# Tuning a nanobody against a fatty acid kinase subunit A-like middle domain

The nanobody covers a surface where an acidic helix lies beside a loop and a short hydrophobic stretch leading into a strand. This surface belongs to a bacterial fatty acid kinase subunit A-like middle domain-containing protein, of which the sequence here may be a single domain. All structures and outcomes below are computed predictions, not experimental measurements.

Target sequence: MIEYKFDTQLLIEGKNLSEDDINEYITKNIEGDCLLAVGDEELIKIHFHTNTPWKVVEYCASLGEIYDIVIENMERQANGLKG

Starting nanobody: QVQLVESGGGLVQAGGSLRLSCAASGFTDSIEFMAWFRRAPGKEREFVAAIKWSSDFTFYTDSVKGRFTISRDHAKNTVSLQMNSLRPEDTAVYYCAANTLSYVSLKAEKYDYWGQGTRVTVSA

Backbone model:
Amino acid sequence: MIEYKFDTQLLIEGKNLSEDDINEYITKNIEGDCLLAVGDEELIKIHFHTNTPWKVVEYCASLGEIYDIVIENMERQANGLKG
Amino acid sequence: QVQLVESGGGLVQAGGSLRLSCAASGFTDSIEFMAWFRRAPGKEREFVAAIKWSSDFTFYTDSVKGRFTISRDHAKNTVSLQMNSLRPEDTAVYYCAANTLSYVSLKAEKYDYWGQGTRVTVSA
Repeated sequence: MIEYKFDTQLLIEGKNLSEDDINEYITKNIEGDCLLAVGDEELIKIHFHTNTPWKVVEYCASLGEIYDIVIENMERQANGLKG
Repeated sequence: QVQLVESGGGLVQAGGSLRLSCAASGFTDSIEFMAWFRRAPGKEREFVAAIKWSSDFTFYTDSVKGRFTISRDHAKNTVSLQMNSLRPEDTAVYYCAANTLSYVSLKAEKYDYWGQGTRVTVSA
């Protein structure tokens, strides 16, 4: 059983970005699993499994320019469907 | 409280394969991620691969993607690293690491538990 349906990935381009702040915010405020936020002060890559991917996108957009945004439904993929 | 013991290192020719193993013992219920790091002579430890202990989620550094596979045996509290198509630049001491964070980190300082390392030498 997949608890968190959406594989949510994106890049954030900005200034004064903080891996630690982003990981802490998402952990505290958005339910999910398999969080990865890595990069430097100007570019961070996000990976997160969640049922509320729009919250991830909204938060990351507040930090900088977001792009390469991919959201895939893993529950559909597990059933052989396009996610 | 958690002890990690690596095994499986050795000498192998380029193009060959090795399988590393990491046994976790002690109070392991709080472990969220296990990872492999490596350190080549004169360099800092670098991230190789991570796996979430409770699921199939894995993440690899680009230089090993497609050649290395991290896997776990939850019943035995072990994590393995299958290393195929080895190259001389893969020569390093390989370390097993674990943390209790709810997120993946590629930074060595975010890992609370470490093994003593197992040496892998890849000859031309």

Numbering is sequential along each chain. From the nanobody's CDR2 loop, K52 forms a salt bridge with target D33, while F57 and F59 cover target C34, L36 and H47. In CDR3, V104 makes a backbone hydrogen bond with target L35, and K107 and K110 pair with target E19 and D20, respectively. Each trial modifies the incumbent, the best design so far, and its substitutions carry forward only if the variant does better.

## Trial 1: S102T/Y103L/L106N

In CDR3, S102 hydrogen-bonds to target T27, Y103 rests against target N23 and L35, and L106 grazes target V38. Replacing all three is predicted to diminish binding sharply. The variant cannot be placed reliably on the target, so its contacts offer no explanation.

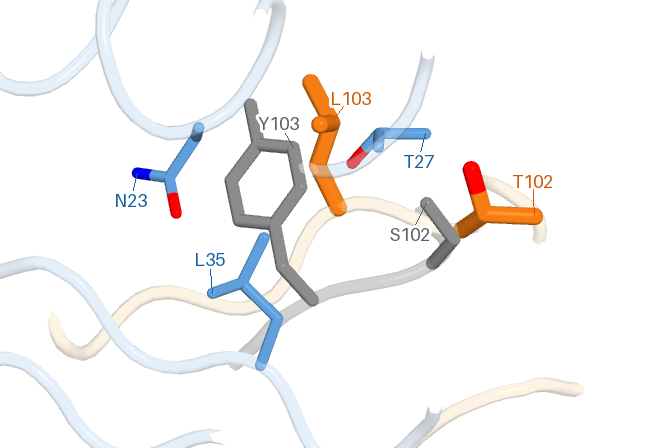
Y103L and S102T laid onto the earlier pose near target N23, T27 and L35, with old side chains gray, new ones orange and target residues blue. Dashes in these pictures mark polar contacts in a single prediction; the text goes by what most predictions agree on, which may be fewer bonds.

## Trial 2: F57N/V104F

Binder F57 lies against target C34 and H47, and V104 meets target L35 and L36. The modelled interface deteriorates severely, with no dependable binding position. Asparagine may leave the patch poorly covered, or phenylalanine may crowd the strand.

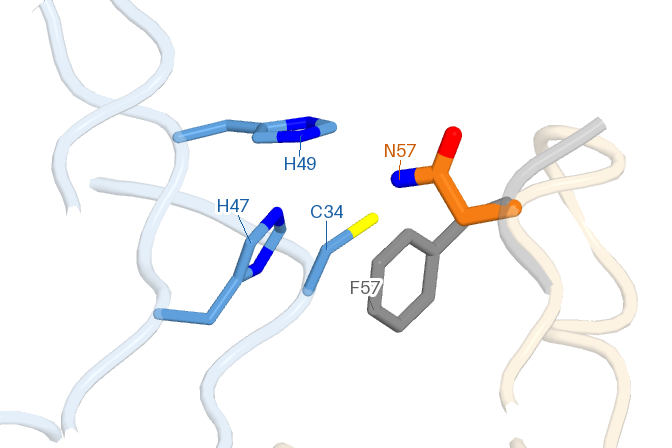
F57N laid onto the earlier pose near target C34, H47 and H49.

## Trial 3: Y103W/V104I

These substitutions enlarge Y103, beside target N23 and L35, and V104, beside target L35 and L36. Predicted binding is essentially unchanged, and the incumbent stays. Both positions keep their contacts, and W103 also reaches target T27, but S102 loses its hydrogen bond to that residue. The gain and loss may cancel.

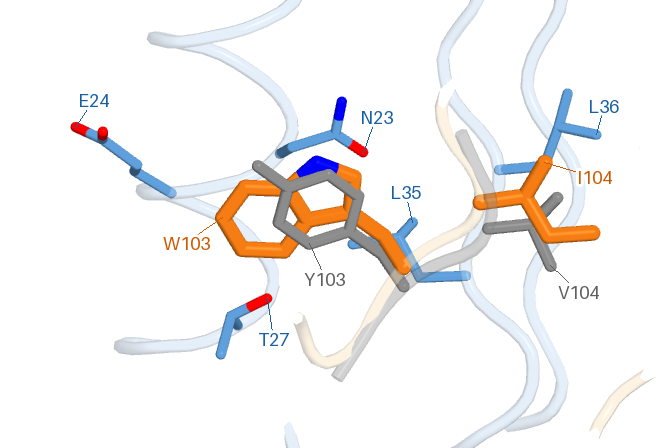
Y103W and V104I with target N23, T27, L35 and L36.

## Trial 4: S55R/S102R

S55 in CDR2 only brushes target C34, while S102 hydrogen-bonds to target T27. The pair is predicted to boost binding, and the variant becomes the incumbent. R55 forms a salt bridge with target D33 and lies along C34, while R102 trades the hydrogen bond for packing against T27. A long, positive side chain plausibly suits the acidic loop, though neither arginine is tested alone.

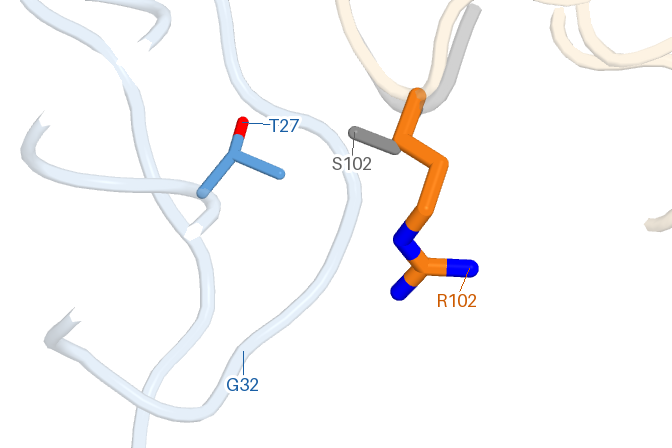
S102R with target T27 and G32.

## Trial 5: R55Y/F57M/Y103F

Binder R55 engages target D33 and C34, F57 covers C34 and H47, and Y103 touches N23 and L35. Predicted binding is greatly reduced, and the nanobody's placement becomes uncertain. A charge, an aromatic ring and a hydroxyl leave their sites together, so the cause is unresolved.

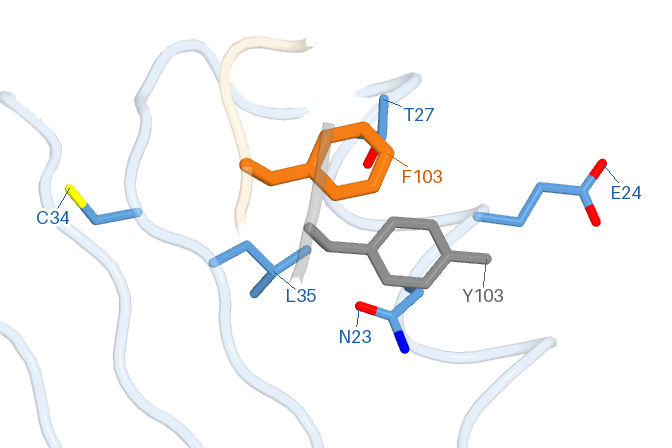
Y103F with target N23, T27 and L35.

## Trial 6: V104L

V104 bonds through its backbone to target L35 and sets its side chain against L36. Leucine is predicted to stabilize the complex substantially, giving a new incumbent. L104 keeps the same partners, while binder K52 loses its packing against target D33 and K107 its salt bridge with E19. These contacts do not explain the gain. Leucine branches farther from the backbone than valine and may fit target L36 more snugly.

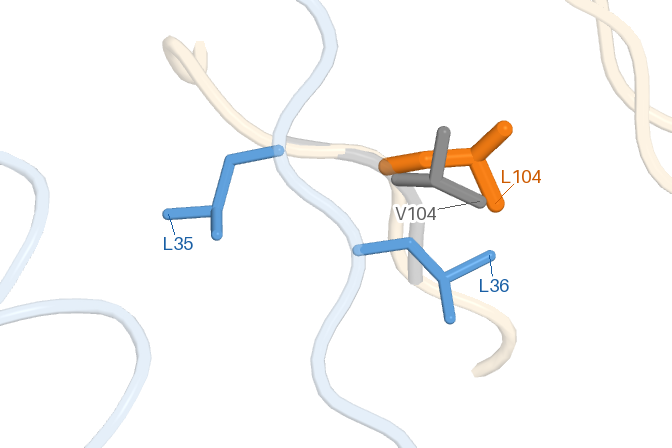
V104L with target L35 and L36.

## Trial 7: F57Q

In this incumbent, F57 spans target C34, L35 and H47. Glutamine alone is predicted to destabilize the complex severely, leaving no trustworthy arrangement. Because the substitution is isolated, it suggests that a flexible, polar amide cannot stand in for a flat hydrophobic ring here.

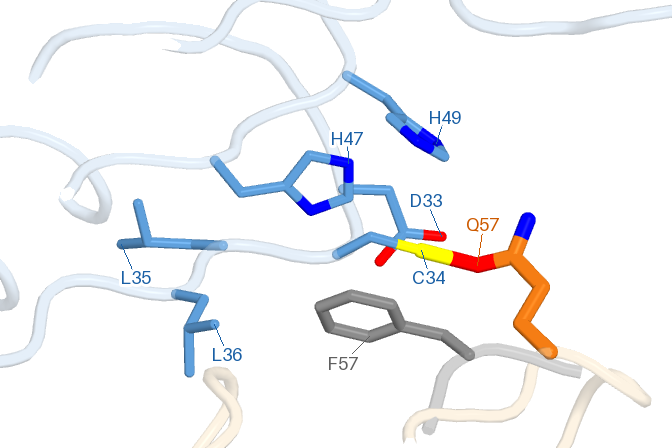
F57Q with target C34, L35, L36 and H47.

## Trial 8: M34V/K52H/N99T

K52 forms a salt bridge with target D33, whereas M34 in CDR1 and N99 in CDR3 make no consistent target contact. The modelled interface improves, and all three substitutions enter the incumbent. H52 sits against target C34, and V34 and T99 remain out of steady contact. Binder R55 gains a salt bridge with target E3, and K107 recovers its pairing with E19. Removing the lysine may let R55 use the acidic patch better, although the other substitutions could be reshaping the loops.

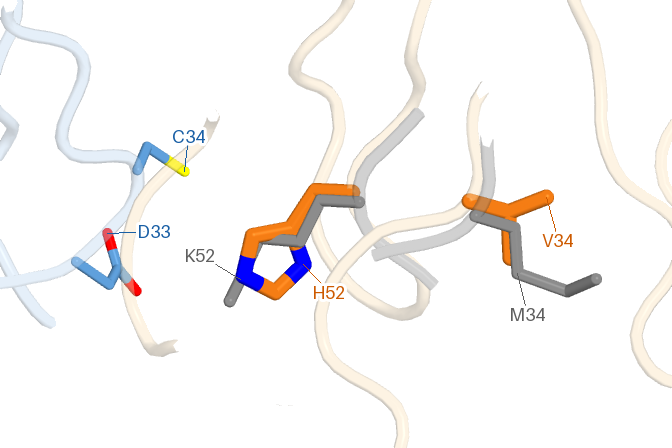
K52H and M34V with target D33 and C34.

## Trial 9: F57D/K107N/K110E

F57 now covers target C34, L36 and H47, while K107 pairs with target E19 and D20, and K110 with D20. Predicted binding is sharply reduced. The nanobody adopts a different pose, with D57 disengaged, N107 hydrogen-bonded to target Q9 and E110 paired with target K45. The added negative charge probably suits the original acidic site poorly. New polar contacts need not mean a better interface.

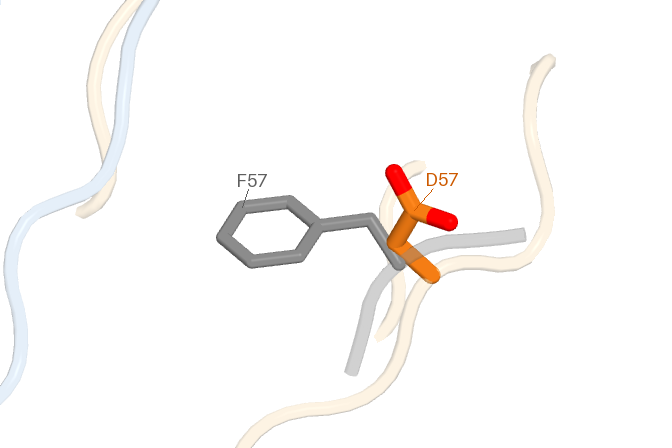
F57D with the old binder laid onto the new pose and no target residue close enough to draw.

## Trial 10: F33N

F33 in CDR1 makes only glancing contact with target L35. Asparagine is predicted to diminish binding. N33 has no steady target partner, and so little contact is lost that the ring may matter mainly by supporting neighboring binder loops.

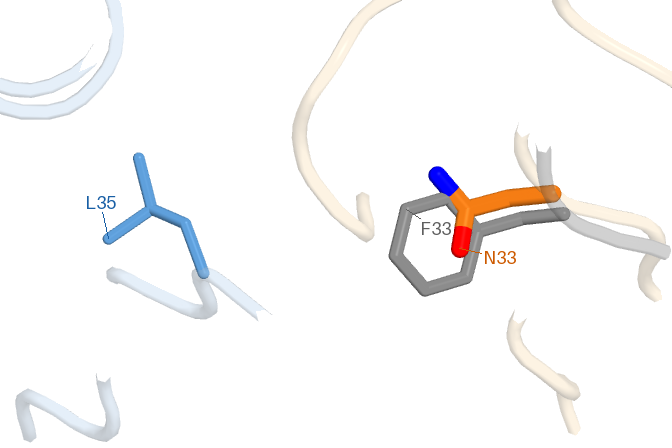
F33N with target L35.

## Trial 11: F57V/L104I/L106F

F57 lies over target C34, L36 and H47, L104 meets L35 and L36, and L106 rests on V38. The modelled interface deteriorates markedly. V57 touches target C34 and H49, I104 keeps its partners, and F106 adds L36. Binder F59 reaches target H47, but K107 loses its salt bridge with D20 and binder K65 approaches the like-charged target K45. Poorer coverage by valine and charge repulsion may both contribute.

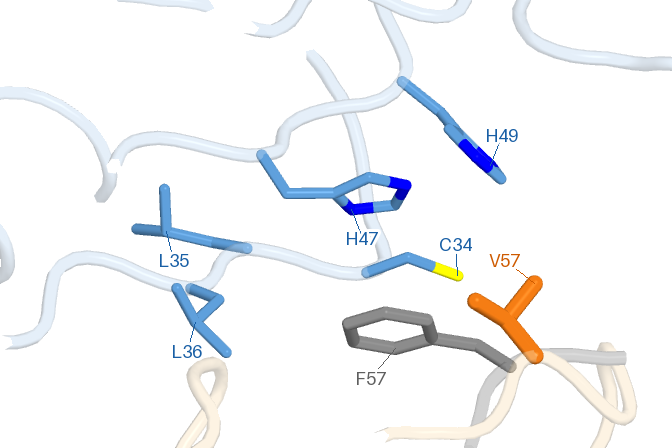
F57V with target C34, L36, H47 and H49.

## Trial 12: F57M/L104Y

Binder F57 and L104 both touch target L36, with F57 also on C34 and H47 and L104 bonded to L35. This pair is predicted to destabilize the complex greatly, and no reliable placement emerges. Methionine lacks the ring's flat face and tyrosine may be too bulky, but their effects cannot be separated.

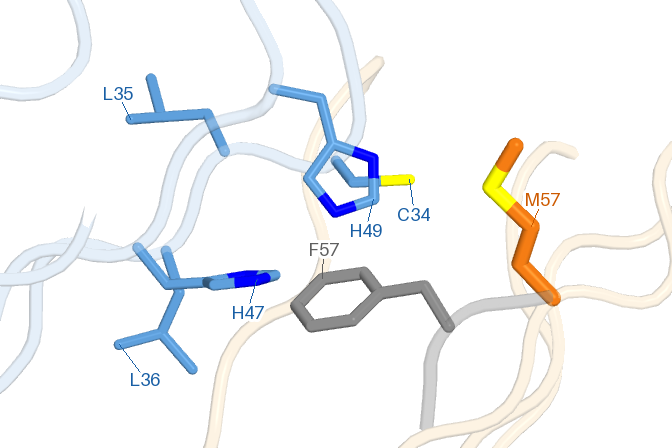
F57M with target C34, L36 and H47.

## Trial 13: R55F/L104Y/L106M

R55 bridges to target E3 and D33, while L104 and L106 lie against target L36 and V38. Predicted binding is heavily reduced, with the binding geometry left uncertain. The lost charge and an oversized residue at binder position 104 are both plausible causes.

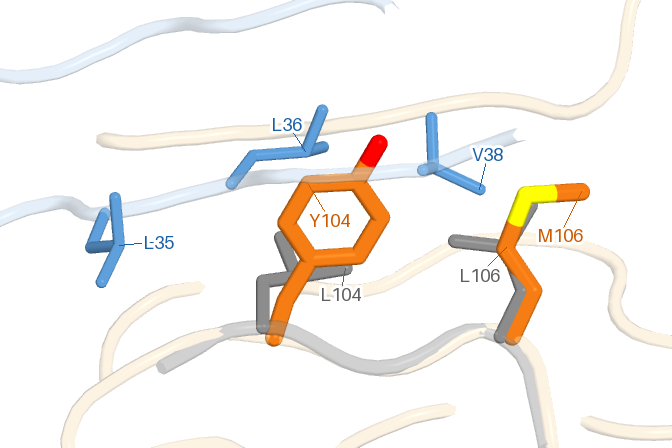
L104Y and L106M laid onto the earlier pose near target L35, L36 and V38.

## Trial 14: R55G/Y103A

These substitutions trim R55, which engages target E3, D33 and C34, and Y103, which meets N23 and L35. The modelled interface deteriorates sharply. G55 has no steady contact, A103 still touches the same residues, and K107 loses packing against target E19 and its salt bridge with D20. Lost charge pairing probably matters, though alanine also offers much less surface than tyrosine.

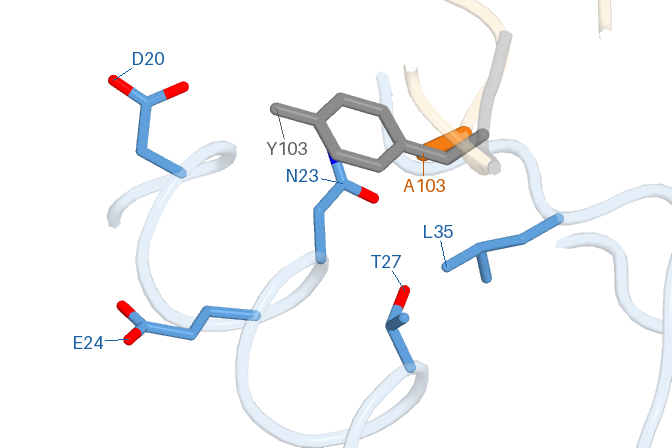
Y103A with target D20, N23, T27 and L35.

## Trial 15: F33W/R55S/F59Y

F33 skims target L35, R55 pairs with E3 and D33, and F59 leans on L36. The combination is predicted to diminish binding greatly. W33 reaches target C34, Y59 retains L36, and H52 gains a hydrogen bond to D33. However, S55 merely brushes C34, and K107 no longer nestles against E19. The additions apparently cannot make up for losses that include the arginine's salt bridges.

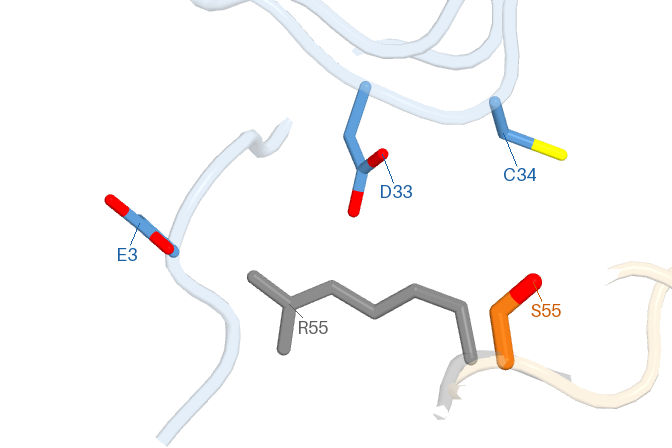
R55S with target E3, D33 and C34.

## Trial 16: H52K/R55A/L101P

H52 touches target C34, R55 engages E3, D33 and C34, and L101 in CDR3 has no steady partner. Predicted binding is reduced by a wide margin. K52 restores its salt bridge with target D33, but A55 and P101 make no lasting contact, and packing is lost between R102 and target T27 and between K107 and target E19. Lysine at 52 seems a poor replacement for arginine at 55, though proline may also distort CDR3.

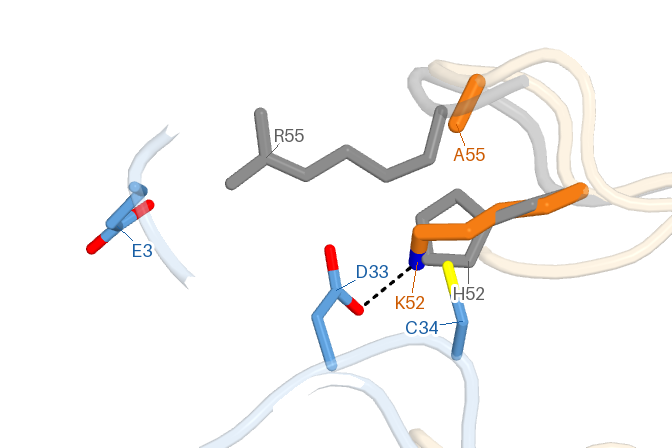
R55A and H52K with target E3, D33 and C34.

## Trial 17: R55F/F59M/L106V

R55 pairs with target E3 and D33, while F59 and L106 cover target L36 and V38. These substitutions are predicted to destabilize the complex considerably. F55 still lies against D33 and C34, M59 spans L36 and V38, and V106 retains V38. Binder F57 gains target L35, while K107 loses packing against E19. With hydrophobic contact largely preserved, the missing salt bridges are a likely cause.

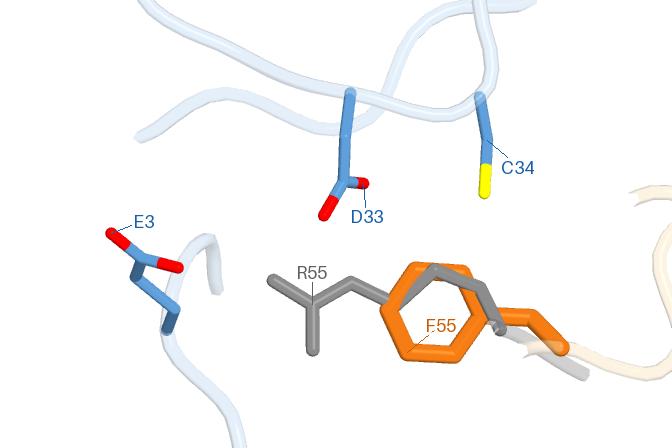
R55F with target E3, D33 and C34.

## Trial 18: R55N/F57W/L104F

R55 bridges to target E3 and D33, F57 covers C34, L36 and H47, and L104 meets L35 and L36. The modelled interface deteriorates greatly. N55 hydrogen-bonds to target D33, W57 adds H49 and a hydrogen bond to H47, and F104 extends to V38, while K107 loses packing against E19. Broader contact apparently fails to offset the lost charge, and the larger rings may fit less comfortably.

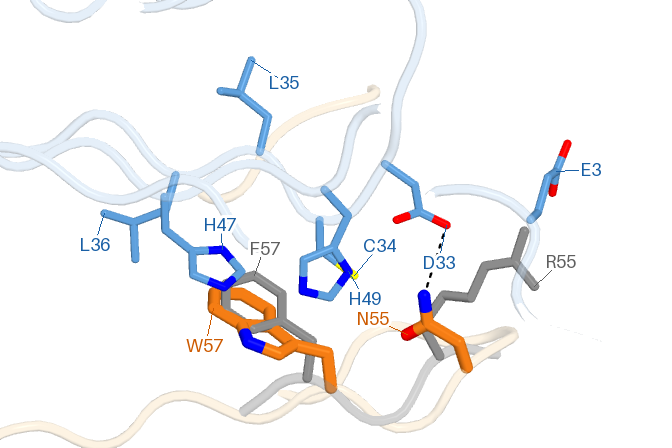
F57W and R55N with target E3, D33, C34, L36, H47 and H49.

## The best design

The best design is the incumbent from trial 8, carrying M34V/K52H/S55R/N99T/S102R/V104L. Its predicted binding is greatly improved over the start, and its interface is modelled with confidence.

Final sequence: QVQLVESGGGLVQAGGSLRLSCAASGFTDSIEFVAWFRRAPGKEREFVAAIHWSRDFTFYTDSVKGRFTISRDHAKNTVSLQMNSLRPEDTAVYYCAATTLRYLSLKAEKYDYWGQGTRVTVSA

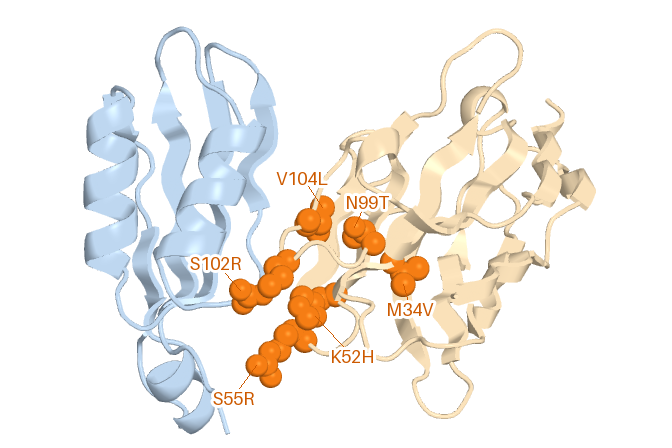
The final complex, with the target pale blue, the binder pale orange and side chains that differ from the start as orange spheres.

## What this target wants from a binder

The predictions favor a closely fitted hydrophobic center. Binder F57 covers target C34, L36 and H47, and L104 combines packing against L36 with a backbone hydrogen bond to L35. Single substitutions support both choices, as well as keeping binder F33 despite its marginal contact. Around this center, F59 meets target L36, L106 meets V38, and Y103 meets N23 and L35, where tryptophan also appears tolerated.

At the edges, the predictions favor positive side chains: R55 for target E3 and D33, K107 for E19 and D20, and K110 for D20. H52 against target C34 and R102 against T27 complete the interface. The evidence for these positions is less direct, since they change only in combinations.

The predictions argue against replacing F57, removing the charge at 55, putting an aromatic ring at 104 or facing the acidic helix with negative charge. Touching more target residues is not enough, as shape and charge appear to matter more than reach.